Designing a minibinder against enamine deaminase RidA

The target is the enamine deaminase RidA from Actinomycetota.

Target sequence: MTVTLVHPERVNRVDVHHQVADTRGTRTVYLAGQVSWDTEGNLVGPGDVAAQAEQAYLNIAAALDAVGATAADLAKVTVYIVDLDEAKAEQFVVGRERAAATLGVQLQQPSTWIGVTALAAPGYLVEVDATAVLP

Starting binder sequence: GKSYYEERYESLLKYIEEFAKNGGELRDFLEYFENHTFSAMKVLLEDAIKATKDPELREKIKKLLEKVKSKAEEVAGKNGDSVTAKELLQ

Co-folded model of the target and the binder:
């Protein structure tokens, strides 16, 4: 197994992600940060953090498909959320899990969630920066 | 695209409605969703509850959600979000 997800006994366990991804592979795949746009570049889910999180992860899966990978190969993500608060964090999880359900994979690899004032273009509320590892 | 994935999610919601309507066993539900985590099944079931207009069917879906939660708690305790349906089957 190229990516092994671990809940270390001596680190606080949370449900939203694993604390460690232990990887054994020869290919590292870097993705540009993904926001909630469709294939034509239109914003999906205006004002809706859950919808935007969902679309961002679906875009990650599509990008990985281009190199023969799936979201199961994700090792680490960093999540940027505009004006992050508790409600938006909950909505991010809802959107991520909707994507997980659609893709048939788990998306609880290690993650860092950071609140920001703005993303690069107006209307985007979520950006996900992802790295995958393949054999 | 988005329309492809949207249709896929909707088909999962329709499956849940028909499963609950027909009174299926928890084991069969978990076999169908074998690669899905508890957290993903939870969100699917919650969305199905919101989308279902028939109060009787909605209550059946709520009961299914409670069965899945109980099984996840039995197997993994409070930290079951990443446990797959396959793992719940043992």
């Amino acid at each position: 197994m190229t990516v092994t997800l671990v809940h270390p006994e001596r680190v606080n366990r949370v449900d939203v992600h694993h604390q460690v991804a232990d990887t054994r592979g020869t290919r590292t795949v870097y993705l540009a940060g993904q926001v909630s746009w469709d294939t034509e570049g239109n914003l999906v889910g205006p004002g809706d953090v859950a919808a935007q999180a969902e679309q961002a992860y679906l875009n990650i899966a599509a990008a990985l498909d281009a190199v023969g990978a799936t979201a199961a190969d994700l090792a680490k993500v960093t999540v940027y959320i505009v004006d992050l608060d508790e409600a938006k964090a909950e909505q991010f999880v809802v959107g991520r899990e909707r994507a997980a359900a659609t893709l048939g994979v788990q998306l609880q690899q290690p993650s860092t969630w950071i609140g920001v004032t703005a993303l690069a273009a107006p209307g985007y509320l979520v950006e996900v920066d992802a790295t995958a590892v393949l054999p | 695209g988005k329309s492809y994935y949207e249709e896929r999610y909707e088909s999962l919601l329709k499956y849940i409605e028909e499963f609950a309507k027909n009174g299926g066993e928890l084991r069969d539900f978990l076999e169908y969703f074998e690669n899905h985590t508890f957290s993903a099944m939870k969100v699917l079931l919650e969305d199905a509850i919101k989308a279902t207009k028939d109060p009787e069917l909605r209550e059946k879906i709520k009961k299914l959600l409670e069965k899945v939660k109980s099984k996840a708690e039995e197997v993994a305790g409070k930290n079951g979000d990443s446990v797959t349906a396959k793992e719940l089957l043992q």

All structures and outcomes here are computed rather than measured, so real binding may differ.

1. What does R8→I + D47→E do to the starting binder? Prediction: The mutant ranks far lower, and the starting design remains the incumbent, or best so far. In it, binder R8 on helix 1 hydrogen-bonds to the backbone of target T102, and D47 on helix 3 forms a salt bridge with target R98. The mutant cannot be placed reliably on the target, and neither substitution can be blamed alone.

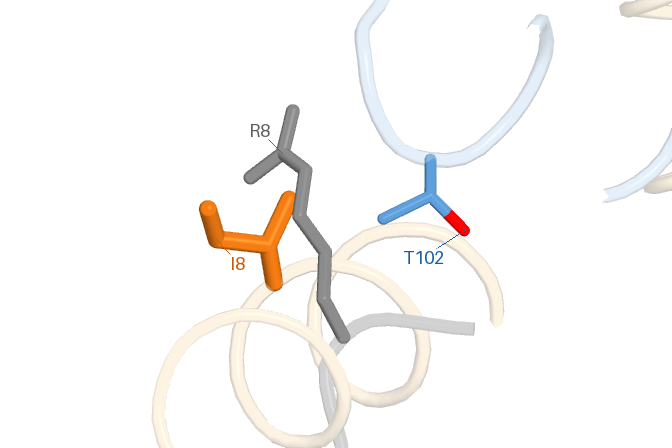
R8→I beside target T102, with the old side chain gray, the new one orange and the target residue blue. Each close-up shows one of several predicted models, with close polar atoms joined by dashes; the discussion ignores those that don't recur across predictions.

2. How does N35→H + D81→M compare? Prediction: Predicted affinity is about unchanged, so the incumbent stays. Either residue at binder loop position 35 only grazes target G104. Methionine at 81 keeps contact with target D15 and removes a negative charge beside it, yet the pair brings no net gain.

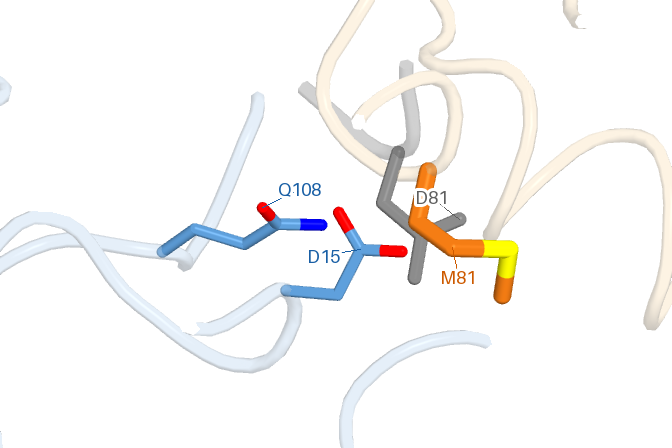
D81→M with target D15 and Q108.

3. What follows from L12→P + D81→E? Prediction: The calculation strongly disfavors it and finds no dependable binding mode. Binder L12 only brushes target A101, but it lies in helix 1, which proline may disrupt. Glutamate at 81 also retains the charge that sat near target D15.

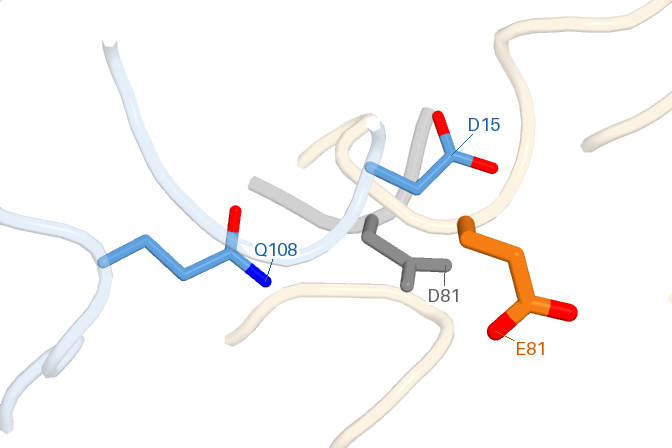
D81→E with target D15 and Q108.

4. How does D47→T fare alone? Prediction: Predicted affinity falls sharply, and the complex becomes uncertain. Neutral threonine cannot make the salt bridge with target R98, which suggests that this charge pair anchors the binder's helix 3.

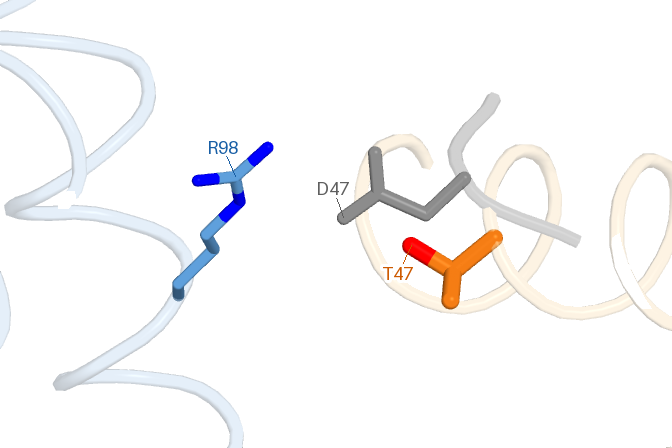
D47→T beside target R98.

5. Where does V43→I + D81→Q rank? Prediction: It ranks lower than the incumbent. On helix 3, isoleucine reaches target R98 as well as E97, while the backbone of binder Q81 gains a hydrogen bond to target D15. However, binder Y9 trades target R98 and A101 for T102, and binder S39 loses its hydrogen bond to target Q108. These losses may outweigh the gains.

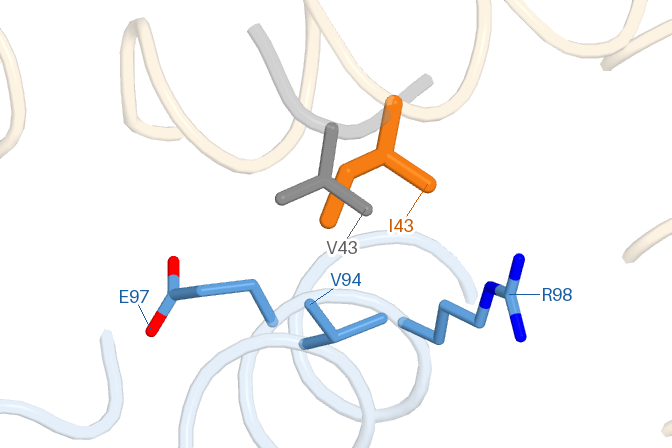
V43→I with target V94, E97 and R98.

6. What is the effect of Y5→S + A76→G? Prediction: The ranking hardly moves, and neither substitution is kept. On helix 1, serine retains tyrosine's contact with target L58 but not T102. Position 76 on helix 4 makes no lasting target contact either way. Elsewhere, binder L12 settles against target A101, and binder N79 loses its backbone hydrogen bond to target R13.

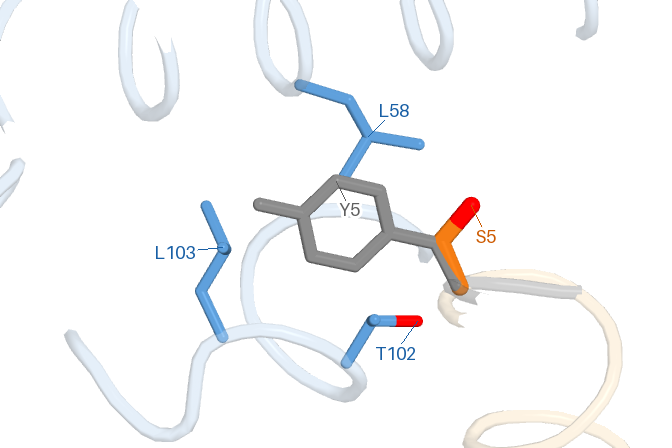
Y5→S with target L58, T102 and L103.

7. What happens with Y5→A? Prediction: This substitution is predicted to boost binding, and the mutant becomes the incumbent. Like serine, alanine touches target L58 and gives up T102, so the contacts do not explain the gain. A small nonpolar residue that readily forms helices may suit this spot beside a leucine.

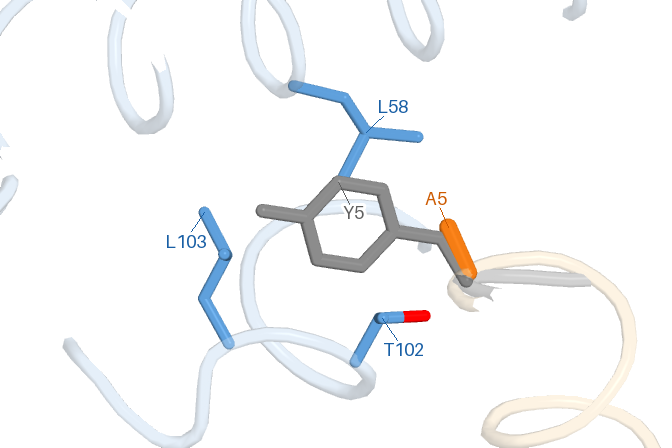
Y5→A with target L58, T102 and L103.

8. How does Y4→I fare on this background? Prediction: It ranks about level and is not adopted. Neither tyrosine nor isoleucine at this helix 1 position engages the target consistently, which probably explains the indifference.

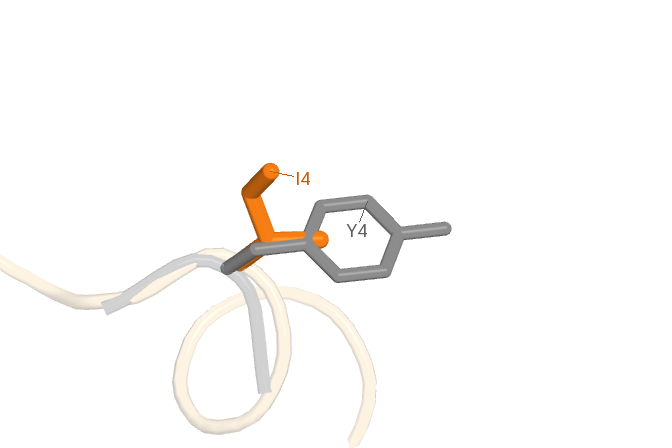
Y4→I, with no target residue near enough to draw.

9. What does R8→K + G80→P do? Prediction: Predicted affinity rises, and both substitutions join A5 in the incumbent. Lysine still rests against target T102, though without arginine's hydrogen bond, and binder L12 gains contact with target A101. Loop position 80 only skims target D15 before and after. Proline may steady that loop, but the credit cannot be divided between the substitutions.

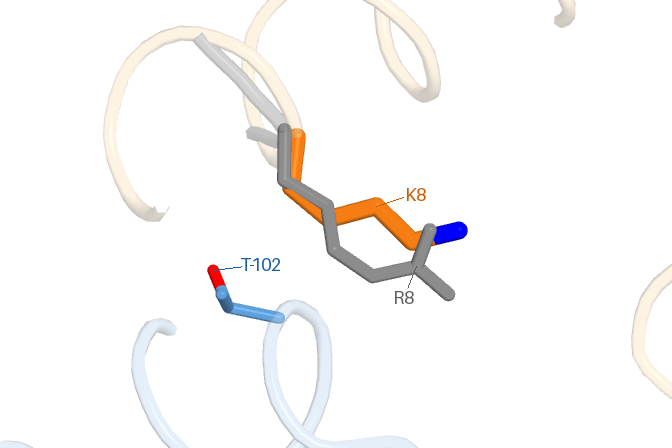
R8→K beside target T102.

10. How does the calculation treat N35→Y + A40→N? Prediction: It strongly disfavors the mutant, which has no trustworthy placement. In the incumbent, N35 scarcely meets target G104, whereas A40 on helix 3 sits against target A100 and A101. A larger, polar asparagine may fit that nonpolar patch poorly, although tyrosine could also contribute.

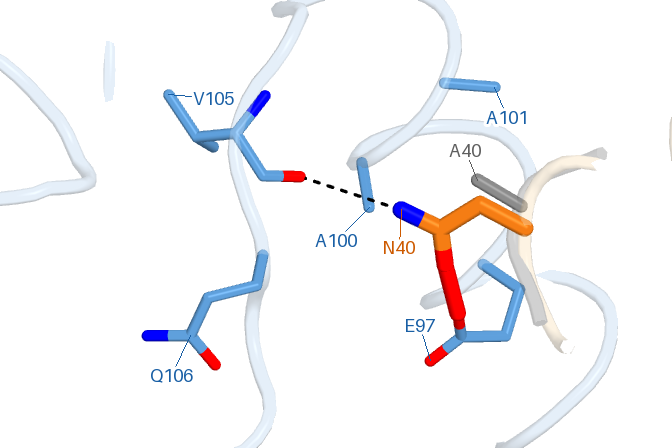
A40→N with target E97, A100, A101, V105 and Q106.

11. What comes of N79→Y + S82→N? Prediction: The pair is predicted to diminish binding greatly. In the incumbent's loop, N79 touches target R13 and D15, and the backbones of N79 and S82 hydrogen-bond to target R13 and Q108, respectively. The mutant shifts on the target, leaving neither new residue a stable contact. Binder S39 also loses target Q108, and binder A40 loses target A100, so the disturbance reaches helix 3.

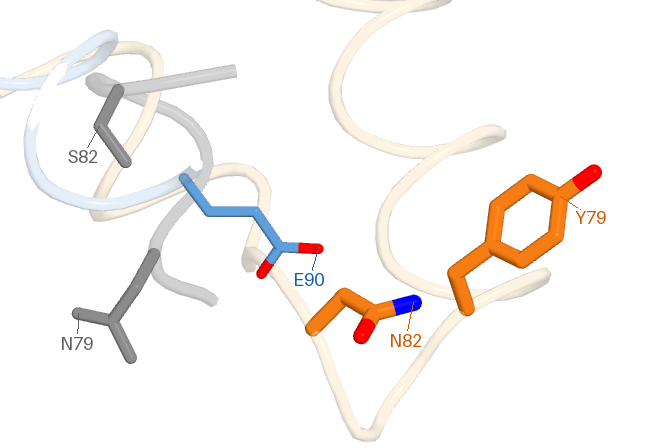
S82→N + N79→Y with target E90, the old binder laid onto the new pose.

12. Where does Y9→V + H36→Y stand? Prediction: It ranks far lower, with no convincing bound arrangement. The incumbent's Y9 on helix 1 lies against target R98 and A101, and its loop residue H36 hydrogen-bonds to the backbone of that same alanine. Valine may be too short to replace the aromatic ring, though this pair alone cannot show which substitution matters.

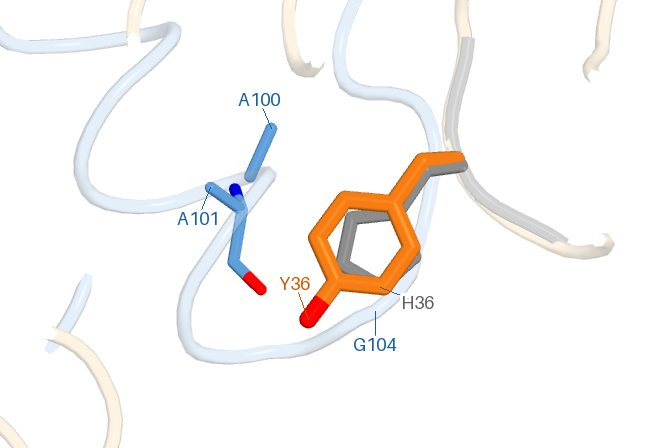
H36→Y with target A100, A101 and G104, the mutant laid onto the earlier design's pose.

13. What is expected of V43→W + D81→A? Prediction: Modelled affinity falls steeply, and the binder's position is unresolved. Binder V43 fits against target E97 and R98, where bulky tryptophan could crowd the interface. Binder D81 touches and hydrogen-bonds to target D15, so its replacement may also play a part.

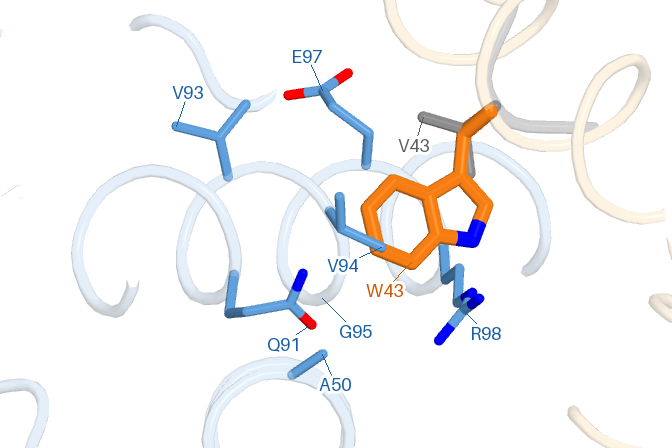
V43→W with target residues including V94, E97 and R98, the mutant laid onto the earlier design's pose.

14. How does N79→I compare? Prediction: Expected binding is much the same, and the incumbent stays. Isoleucine keeps contact with target D15 and exchanges target R13 for H7, while binder S82 loses its hydrogen bond to target Q108. The new packing may offset the lost hydrogen bonding.

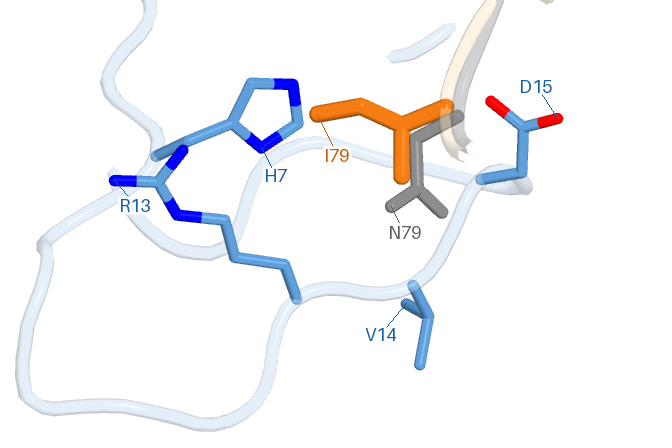
N79→I with target H7, R13, V14 and D15.

15. What does L44→F do? Prediction: It is predicted to diminish binding severely, and no reliable complex emerges. Binder L44 on helix 3 meets target A101. Phenylalanine is also hydrophobic, so the likely problem is the size and shape of its rigid ring.

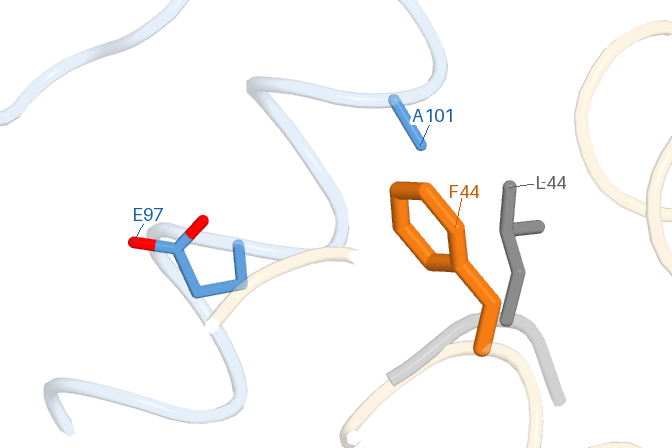
L44→F with target E97 and A101.

16. What comes of N79→Y + D81→S? Prediction: The calculation favors this mutant, making it the incumbent. Binder Y79 loses the backbone hydrogen bond to target R13 but spreads across R13, V14 and D15. Serine at 81 replaces the charge repulsion with a hydrogen bond to target D15, and its backbone now bonds to target Q108 as well as D15. Neither substitution is isolated, but the contrast with mutant 11 suggests that tyrosine's fit depends on its loop neighbors.

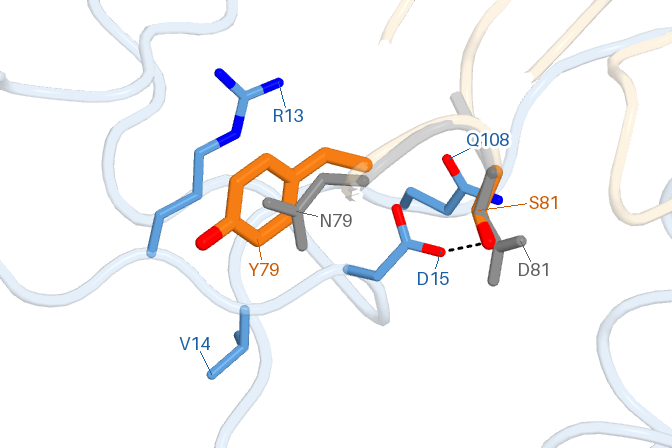
N79→Y + D81→S with target R13, V14, D15 and Q108.

17. How does A40→S + D47→G fare? Prediction: Computed affinity falls a long way. Serine preserves the contacts with target A100 and A101, but glycine abandons the salt bridge with target R98 and may loosen helix 3. Binder Y9 also loses target A101, and binder S82 loses target Q108. Given mutant 4, the missing aspartate is the likelier cause.

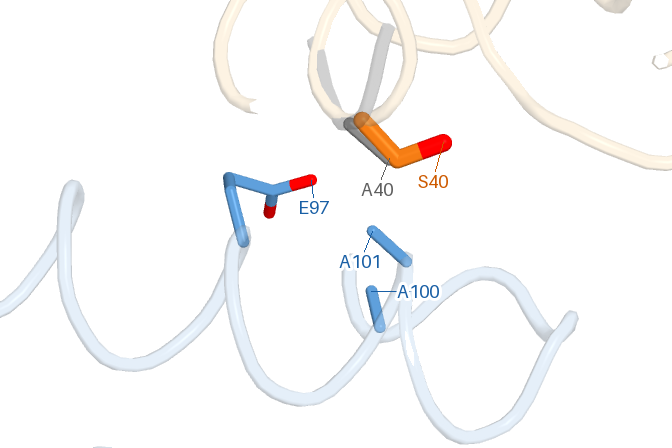
A40→S with target E97, A100 and A101.

18. What does H36→Y do alone? Prediction: It ranks about even with the incumbent and is not kept. Tyrosine loses contact with target G104 but preserves the hydrogen bond to the backbone of target A101. This tolerance points to Y9→V as the main liability in mutant 12, although the backgrounds differ.

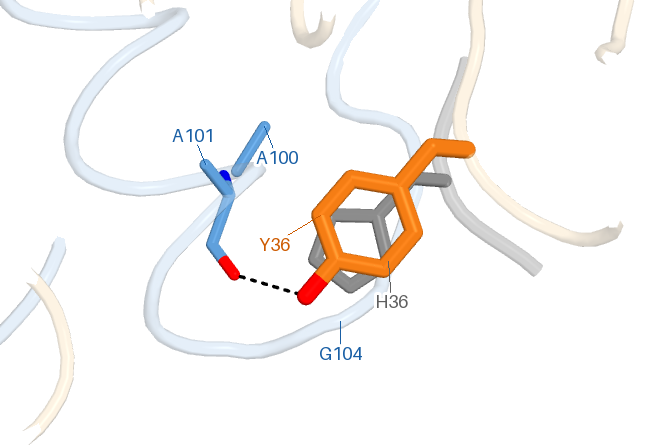
H36→Y with target A100, A101 and G104.

The best design overall is mutant 16, which carries Y5→A + R8→K + N79→Y + G80→P + D81→S. It ranks far higher than the start, and its interface is predicted with confidence.

Final binder sequence: GKSYAEEKYESLLKYIEEFAKNGGELRDFLEYFENHTFSAMKVLLEDAIKATKDPELREKIKKLLEKVKSKAEEVAGKYPSSVTAKELLQ

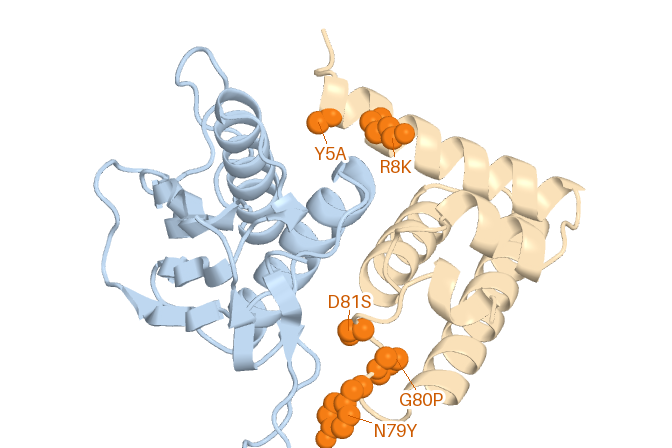
The whole final complex, with the target pale blue, the binder pale orange and side chains that differ from the start as orange spheres.

The predictions favor a binder that fits closely against the target helix spanning E97 to T102. On binder helix 3, they favor aspartate at 47 opposite target R98, serine at 39 to hydrogen-bond with target E97 and Q108, and the nonpolar side chains of A40, V43 and L44. Binder helix 1 does best with alanine at 5 and tyrosine at 9, and accepts lysine at 8. At binder position 36, either histidine or tyrosine can bond to the backbone of target A101. In the loop facing target R13 to D15, the favored combination is aromatic Y79, rigid P80 and small, polar S81, with S82 retained.

The calculations argue against removing the binder's D47 or putting phenylalanine at 44. Less certainly, because these substitutions come in pairs, they also discourage proline within helix 1, a short side chain at 9, extra bulk at 40 or 43, and asparagine at 82.